# Designing a minibinder against a Priestia koreensis thioredoxin family protein

The target was a thioredoxin family protein from Priestia koreensis.

Target sequence: MPIKEVHDKDFNDEIQHKEKVLVCFFAEWCSICSTLFPTLENISNDVQGKIEFVKVDIDENPQLVERFNIVSVPSLLLMEKGNVTKKLVNSELKEKILDQLF

Starting binder: SRRNRRRLRALIENIEDMIRLLRFYLRLARDRDYRDFFRRNINLNKLLREHVRDALESDVSSEEVEQSVKFFRYLARRIRKVIGEYLRDNR

In silico complex, binder last:
Amino acid sequence: MPIKEVHDKDFNDEIQHKEKVLVCFFAEWCSICSTLFPTLENISNDVQGKIEFVKVDIDENPQLVERFNIVSVPSLLLMEKGNVTKKLVNSELKEKILDQLF
Amino acid sequence: SRRNRRRLRALIENIEDMIRLLRFYLRLARDRDYRDFFRRNINLNKLLREHVRDALESDVSSEEVEQSVKFFRYLARRIRKVIGEYLRDNR
């Protein structure tokens, strides 16, 4: 299943009631981002809904960029009950990402 | 590489110029929404500057330099659009 895209106006509705969400900030001009999404989709399937995965296009969503102080892409934020609890280190390796989620 | 480090140092200078520009408009603006925008984007540019300074301490690839330059250009584009709106509103 492709990762759901969320936007400035619907982010709170999509996120605030969920136990764990991984938020991926990306841009179409970010070549590293395109290689990361297949890995994130595989991880999403492996965790079977225990962690929700969403993505944010920084070109379309400047308010979220400002809110979360995003200064690079990709940026992966783990959110629990509406709060950022961890910023994942930049890695494209499935195993390294999984280790950071738990 | 030396070339990549030069590019990052040049980027830091551009970020500092942007911070000075934003501070200039923050001093002029009276509207809360414009003041909030300028303040938030000073903060973002300071955080980007730290991100780029950290990259100078590592062996950064040309691709990583390009991503940082593109991110600054993304921020600059949005900032210049809002400055243009501010100037039109305060004619």

Every structure and effect reported here came from computational prediction, not measurement.

## Design 1: F71Y

The F71Y variant's predicted grip on the target was far looser than the starting binder's, which remained the reference. Phe71, on the binder's third helix, had nestled among target Trp29, Ile58, Ile70, Val71, Ser72 and Val73. With tyrosine, the binder could not be placed reliably. This largely nonpolar patch probably had little room, or no partner, for the added hydroxyl.

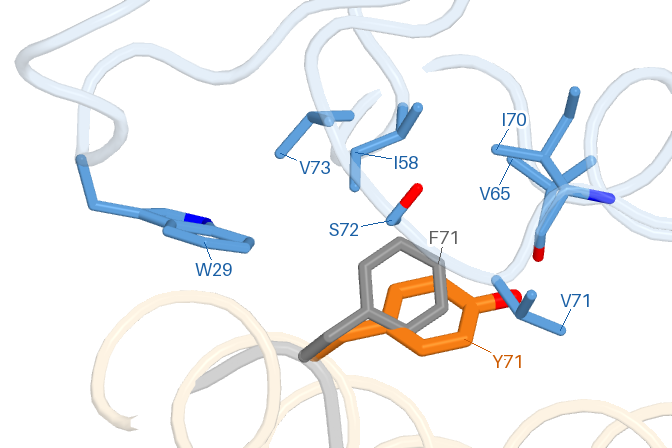
F71Y overlaid on the earlier pose near target Trp29, Ile58 and Val71, with the old side chain gray, the new one orange and target residues blue. The close-ups each come from a single predicted structure, whose polar contacts are dashed; the discussion ignores those that don't recur across predictions.

## Design 2: L44H, L47W, R78E

According to the prediction, the L44H, L47W and R78E variant bound far worse than the reference, and its position was uncertain. Both leucines, on the binder's second helix, had rested against target Asn69, while binder Arg78 had formed a salt bridge with target Glu66. Reversing that charge plausibly caused repulsion, though the leucine substitutions may also have contributed.

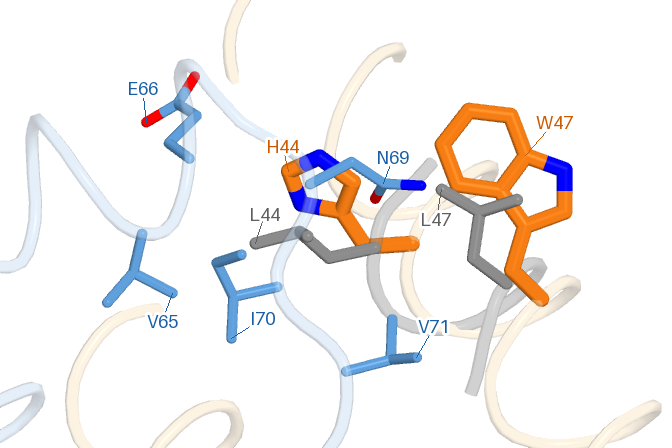
L44H and L47W near target Glu66 and Asn69.

## Design 3: R40L, N43D, K70Y

With R40L, N43D and K70Y, predicted recognition of the target was much poorer. Binder Arg40 had touched target Glu66, Asn43 had hydrogen-bonded to target Asn69, and Lys70 had lain against target Trp29. No dependable arrangement emerged, but removing positive charge and adding negative charge near an acidic residue may have hurt.

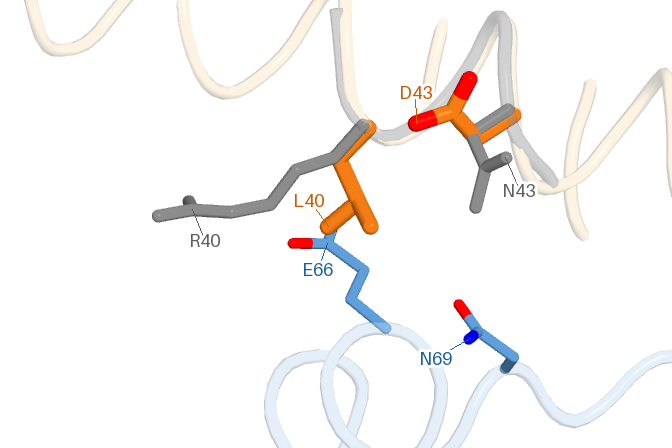
R40L and N43D overlaid on the earlier pose beside target Glu66 and Asn69.

## Design 4: L48I, Q67H, R78M

The binder was altered by L48I, Q67H and R78M, and its modelled grip loosened greatly. Binder Leu48 had contacted target Val71, and Gln67 had contacted target Ile32. Methionine could not replace Arg78's salt bridge, but without a trustworthy structure the cause stayed open.

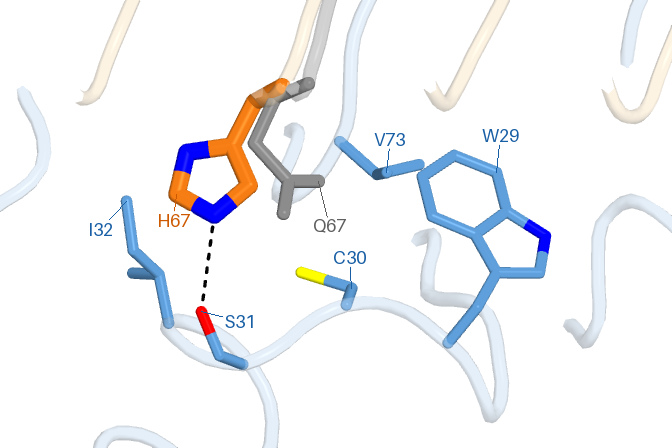
Q67H near target Trp29, Ser31 and Ile32.

## Design 5: L44R, K70M, R78K

Together, L44R, K70M and R78K reduced predicted binding. Binder Arg44 traded leucine's packing against target Glu66 and Asn69 for a hydrogen bond to the target's Ile70 backbone, while Met70 still touched target Trp29. Lys78 kept the charge but made no lasting contact, suggesting that arginine's reach mattered. Hydrogen bonds from binder Asn41 and Asn43 also vanished.

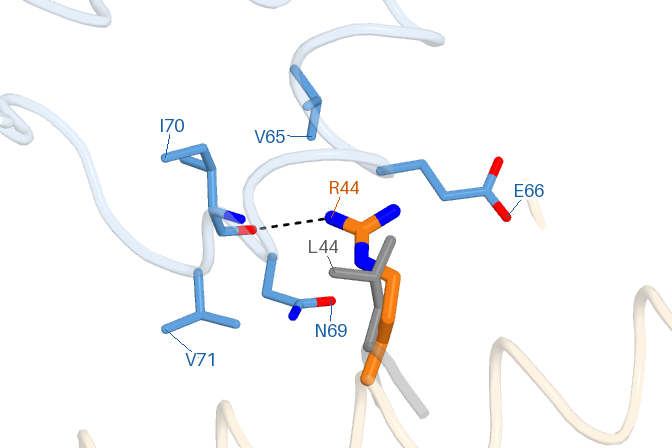
L44R near target Glu66, Asn69 and Ile70.

## Design 6: N41H, K70G, F71M, L75F

The variant carrying N41H, K70G, F71M and L75F had a tighter predicted grip and became the reference. Binder Met71 kept phenylalanine's partners except target Ile70, and Phe75 reached target Val65 and Val71, where leucine had made no stable contact. A flexible methionine beside a new ring may have fitted this patch better, although no substitution was tested alone here.

Binder His41 packed against target Glu66 in place of asparagine's hydrogen bond, and Gly70 only grazed target Trp29. The binder's own Glu66 took over from Glu63 in hydrogen-bonding to target Ser31.

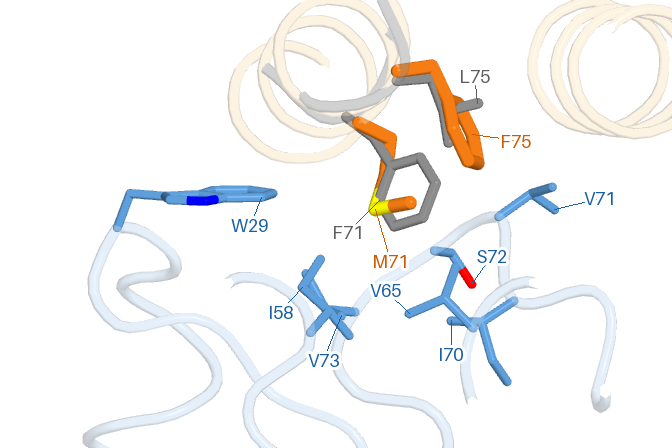
F71M and L75F near target Trp29, Val65 and Val71.

## Design 7: N14D, H41Q, M71F, R73E

The N14D, H41Q, M71F and R73E variant was predicted to bind far worse than the reference. Binder positions 14 and 73 stayed off the interface, Gln41 hydrogen-bonded to target Glu66, and Phe71 regained target Ile70. However, binder Glu66 let go of target Ser31, and Phe75 of target Val65. The restored ring may have disturbed its neighbours' fit.

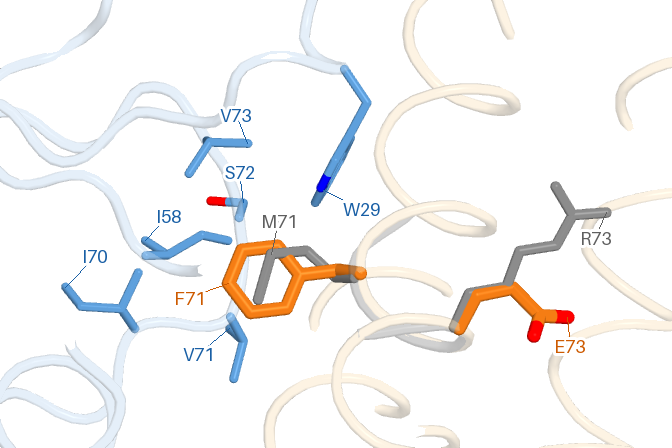
M71F and R73E, with target Trp29, Ile70 and Val71.

## Design 8: L47Q

In the L47Q variant, predicted recognition was better, making it the new reference. Binder Gln47 touched target Asn69 and Val71, just as leucine had, so the contacts did not explain the gain. An amide may simply have suited the polar surroundings of Asn69.

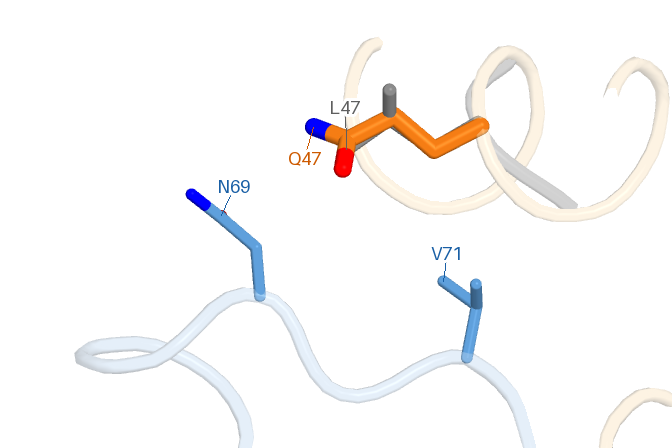
L47Q beside target Asn69 and Val71.

## Design 9: N14D, L48H, E63A

The binder received N14D, L48H and E63A. Its computed grip tightened, and all three were carried into the reference. Binder His48 still met target Val71, Ala63 still met target Ile32, and Asp14 on the first helix stayed clear. Removing a charge beside nonpolar Ile32 may have helped, but the contacts showed no clear gain: binder Tyr74 lost its hydrogen bond to the target's Ile58 backbone, and Phe75 lost target Val65.

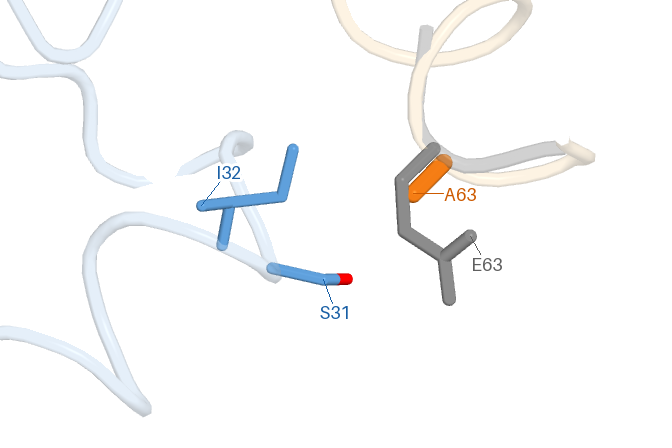
E63A beside target Ser31 and Ile32.

## Design 10: M71F

In this binder, M71F alone sharply reduced predicted binding. Phenylalanine kept methionine's partners and added target Ile70, and binder Tyr74 recovered its hydrogen bond to the target backbone. More contacts therefore did not mean a better design. Perhaps, with binder Phe75 nearby, the site accommodated a flexible chain more easily than another rigid ring.

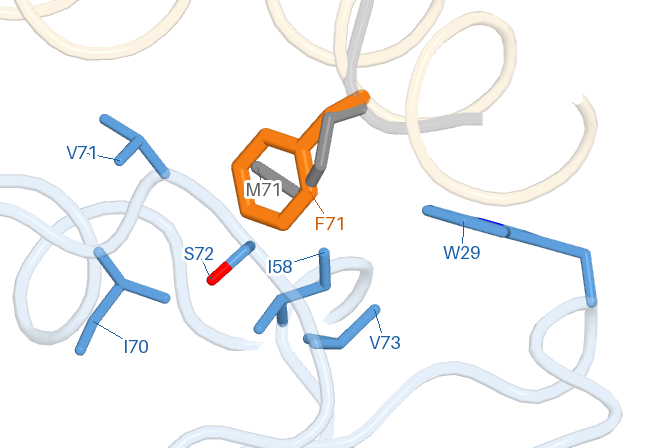
M71F among target Trp29, Ile58, Ile70 and Val71.

## Design 11: F37M

The F37M variant's predicted grip was about the same as before, and the reference was kept. Binder Phe37 had only brushed target Glu66, and methionine made no persistent contact. Binder His41 also stopped packing there, at little apparent cost.

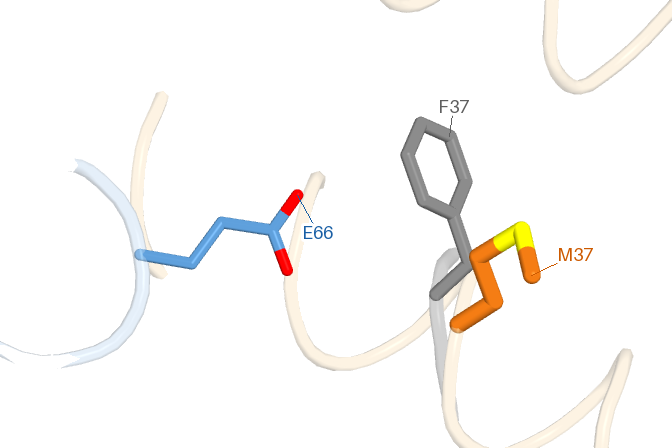
F37M near target Glu66.

## Design 12: H48Q, H51N, E66V

According to the prediction, the H48Q, H51N and E66V variant bound much worse than the reference. Binder Gln48 gained a hydrogen bond to the target's Val71 backbone, but Asn51 gave up histidine's contact with target Ser72. Binder Val66 could not reproduce glutamate's hydrogen bonds to the side chain and backbone of target Ser31. That loss, along with binder Leu44 leaving target Glu66 and Asn69, probably outweighed the gain.

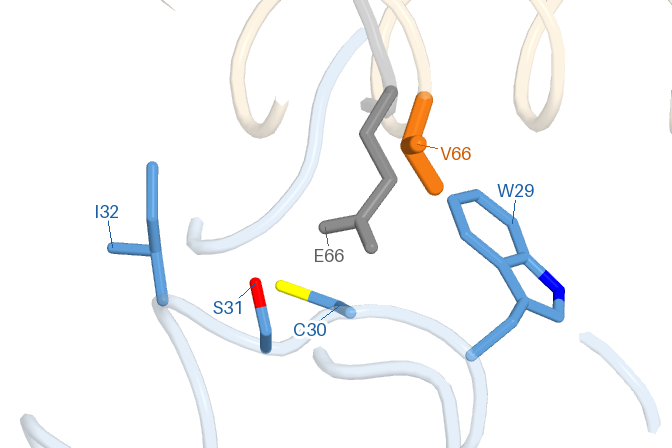
E66V near target Trp29 and Ser31.

## Design 13: L44A, E66R, Q67L

With L44A, E66R and Q67L, modelled recognition was far poorer. The binder shifted, and its Ala44 touched target Val71 instead of Glu66 and Asn69. Binder Arg66 lost the bonds to target Ser31. In the reference, binder Gln67 had touched target Ser72 and hydrogen-bonded to the Val73 backbone, whereas leucine lay against target Cys30 and Ile32. These polar links may have held the binder in register.

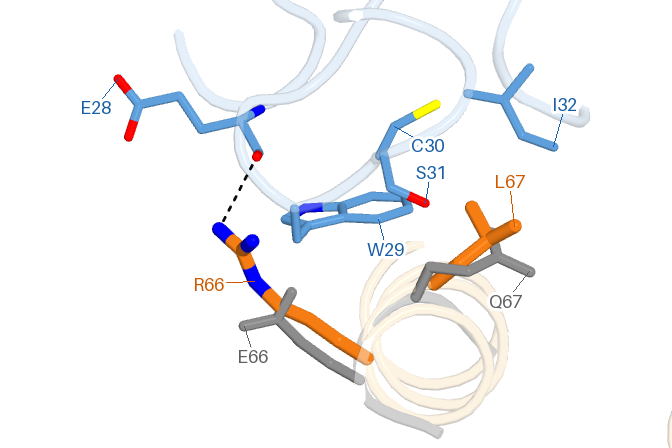
Q67L and E66R near target Cys30, Ser31 and Ile32, with the old binder overlaid on the new pose.

## Design 14: M71H

The binder was altered by M71H, which greatly loosened its predicted grip. Methionine had sat among target Trp29, Ile58, Val71, Ser72 and Val73, but with histidine no convincing binding mode remained. Like tyrosine earlier, a polar ring seemed ill suited to this mostly greasy site.

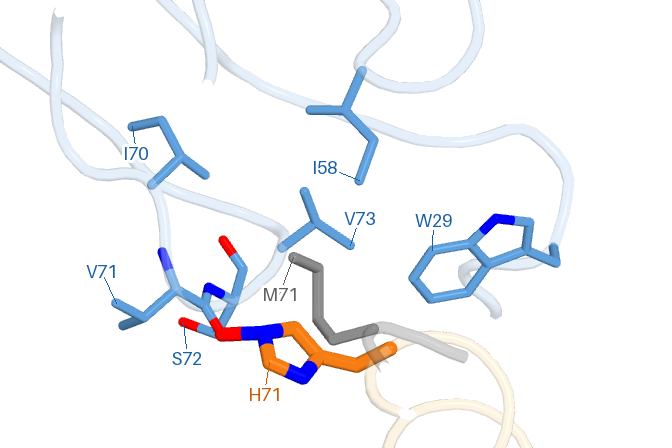
M71H among target Trp29, Ile58 and Val73.

## Design 15: Q67F

On its own, Q67F cut predicted binding severely. Like leucine before it, phenylalanine settled against target Cys30 and Ile32, abandoning Ser72 and the hydrogen bond to the Val73 backbone. Binder Ala63 also lost target Ile32. Hydrophobic bulk apparently could not replace glutamine's well-placed amide.

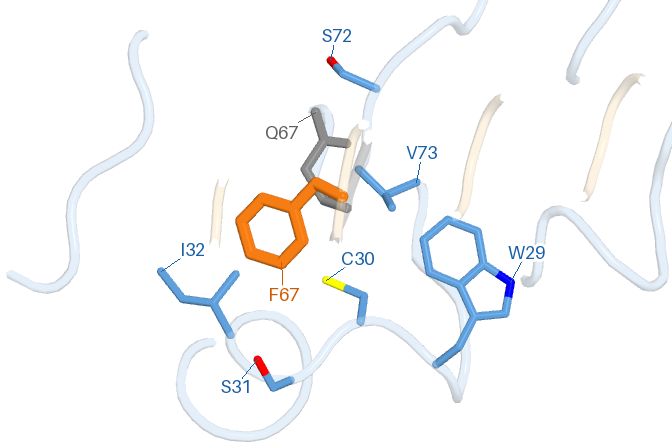
Q67F near target Cys30, Ile32, Ser72 and Val73.

## Design 16: F37H, H41N, A63L

The F37H, H41N and A63L variant's predicted grip was looser than the reference's. Binder His37 made no lasting contact, and Leu63 touched target Ile32 as alanine had. Binder Asn41 lost histidine's packing and hydrogen bond with target Glu66, a plausible but unisolated cause.

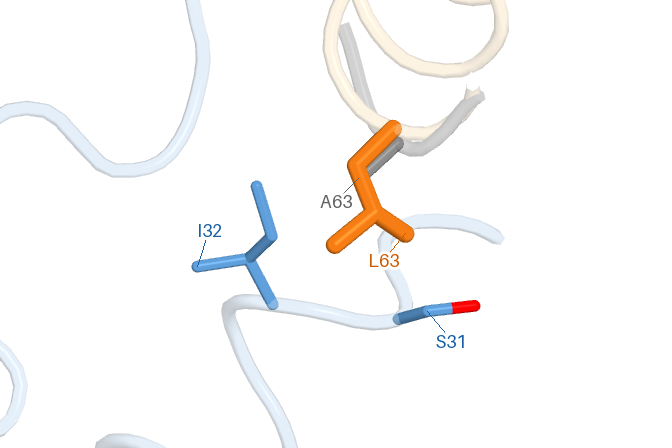
A63L beside target Ser31 and Ile32.

## Design 17: E66D, Y74E, R78A

The E66D, Y74E and R78A variant was predicted to bind far worse than the reference, with no reliable placement. Binder Tyr74 had covered target Ile58, Asp59 and Val65, so glutamate likely brought like charges together. Ala78 could not form arginine's salt bridge, and the shorter binder Asp66 may have fallen short of target Ser31.

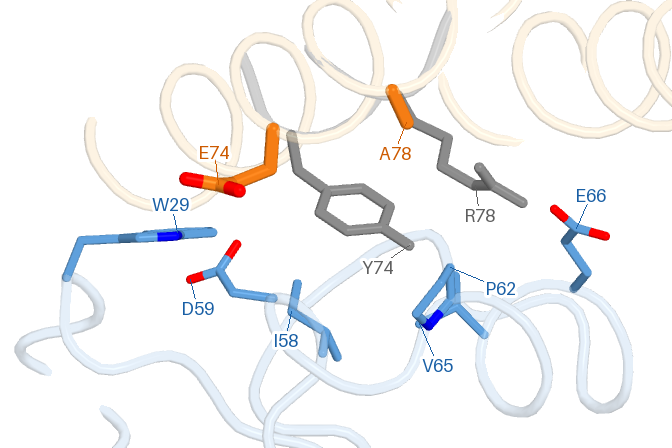
Y74E and R78A overlaid on the earlier pose near target Asp59, Pro62, Val65 and Glu66.

## The final binder

Design 9 was the best overall, combining N14D, N41H, L47Q, L48H, E63A, K70G, F71M and L75F. It was predicted to bind far better than the starting binder, with a confidently modelled interface.

Final sequence: SRRNRRRLRALIEDIEDMIRLLRFYLRLARDRDYRDFFRRHINLNKQHREHVRDALESDVSSAEVEQSVGMFRYFARRIRKVIGEYLRDNR

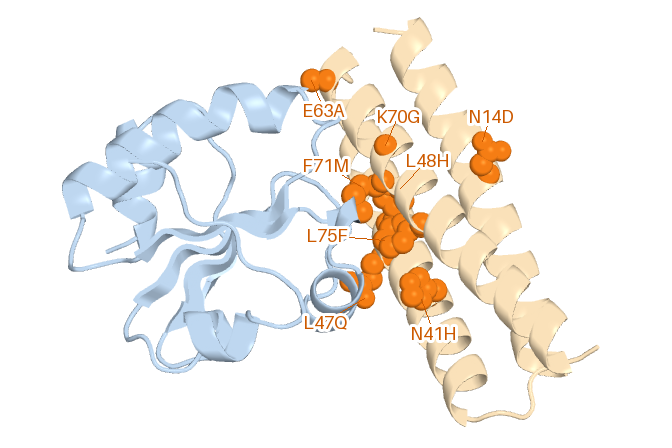
The final complex, with the target pale blue, the binder pale orange and side chains that differ from the start as orange spheres.

## What this target wants

The predictions favored nonpolar side chains over target Trp29, Ile58, Val65, Val71 and Val73, supplied by binder Met71, Tyr74 and Phe75. Methionine at 71 clearly beat phenylalanine in the improved binder, and polar rings there fared badly.

Around this patch, they favored specific polar partners: binder Gln67 for the target's Val73 backbone, binder Glu66 for target Ser31, Arg77 for target Asp59, and Arg40, His41 and Arg78 for target Glu66. Glutamine was preferred over leucine at binder position 47, and the best design kept Leu44 against target Asn69, with histidines at 48 and 51 against target Val71 and Ser72.

The predictions argued against hydrophobic replacements for binder Gln67. They also disfavored replacing binder Glu66 or Arg78, or putting acidic residues opposite target Asp59 and Glu66, although those changes were only tested in combinations.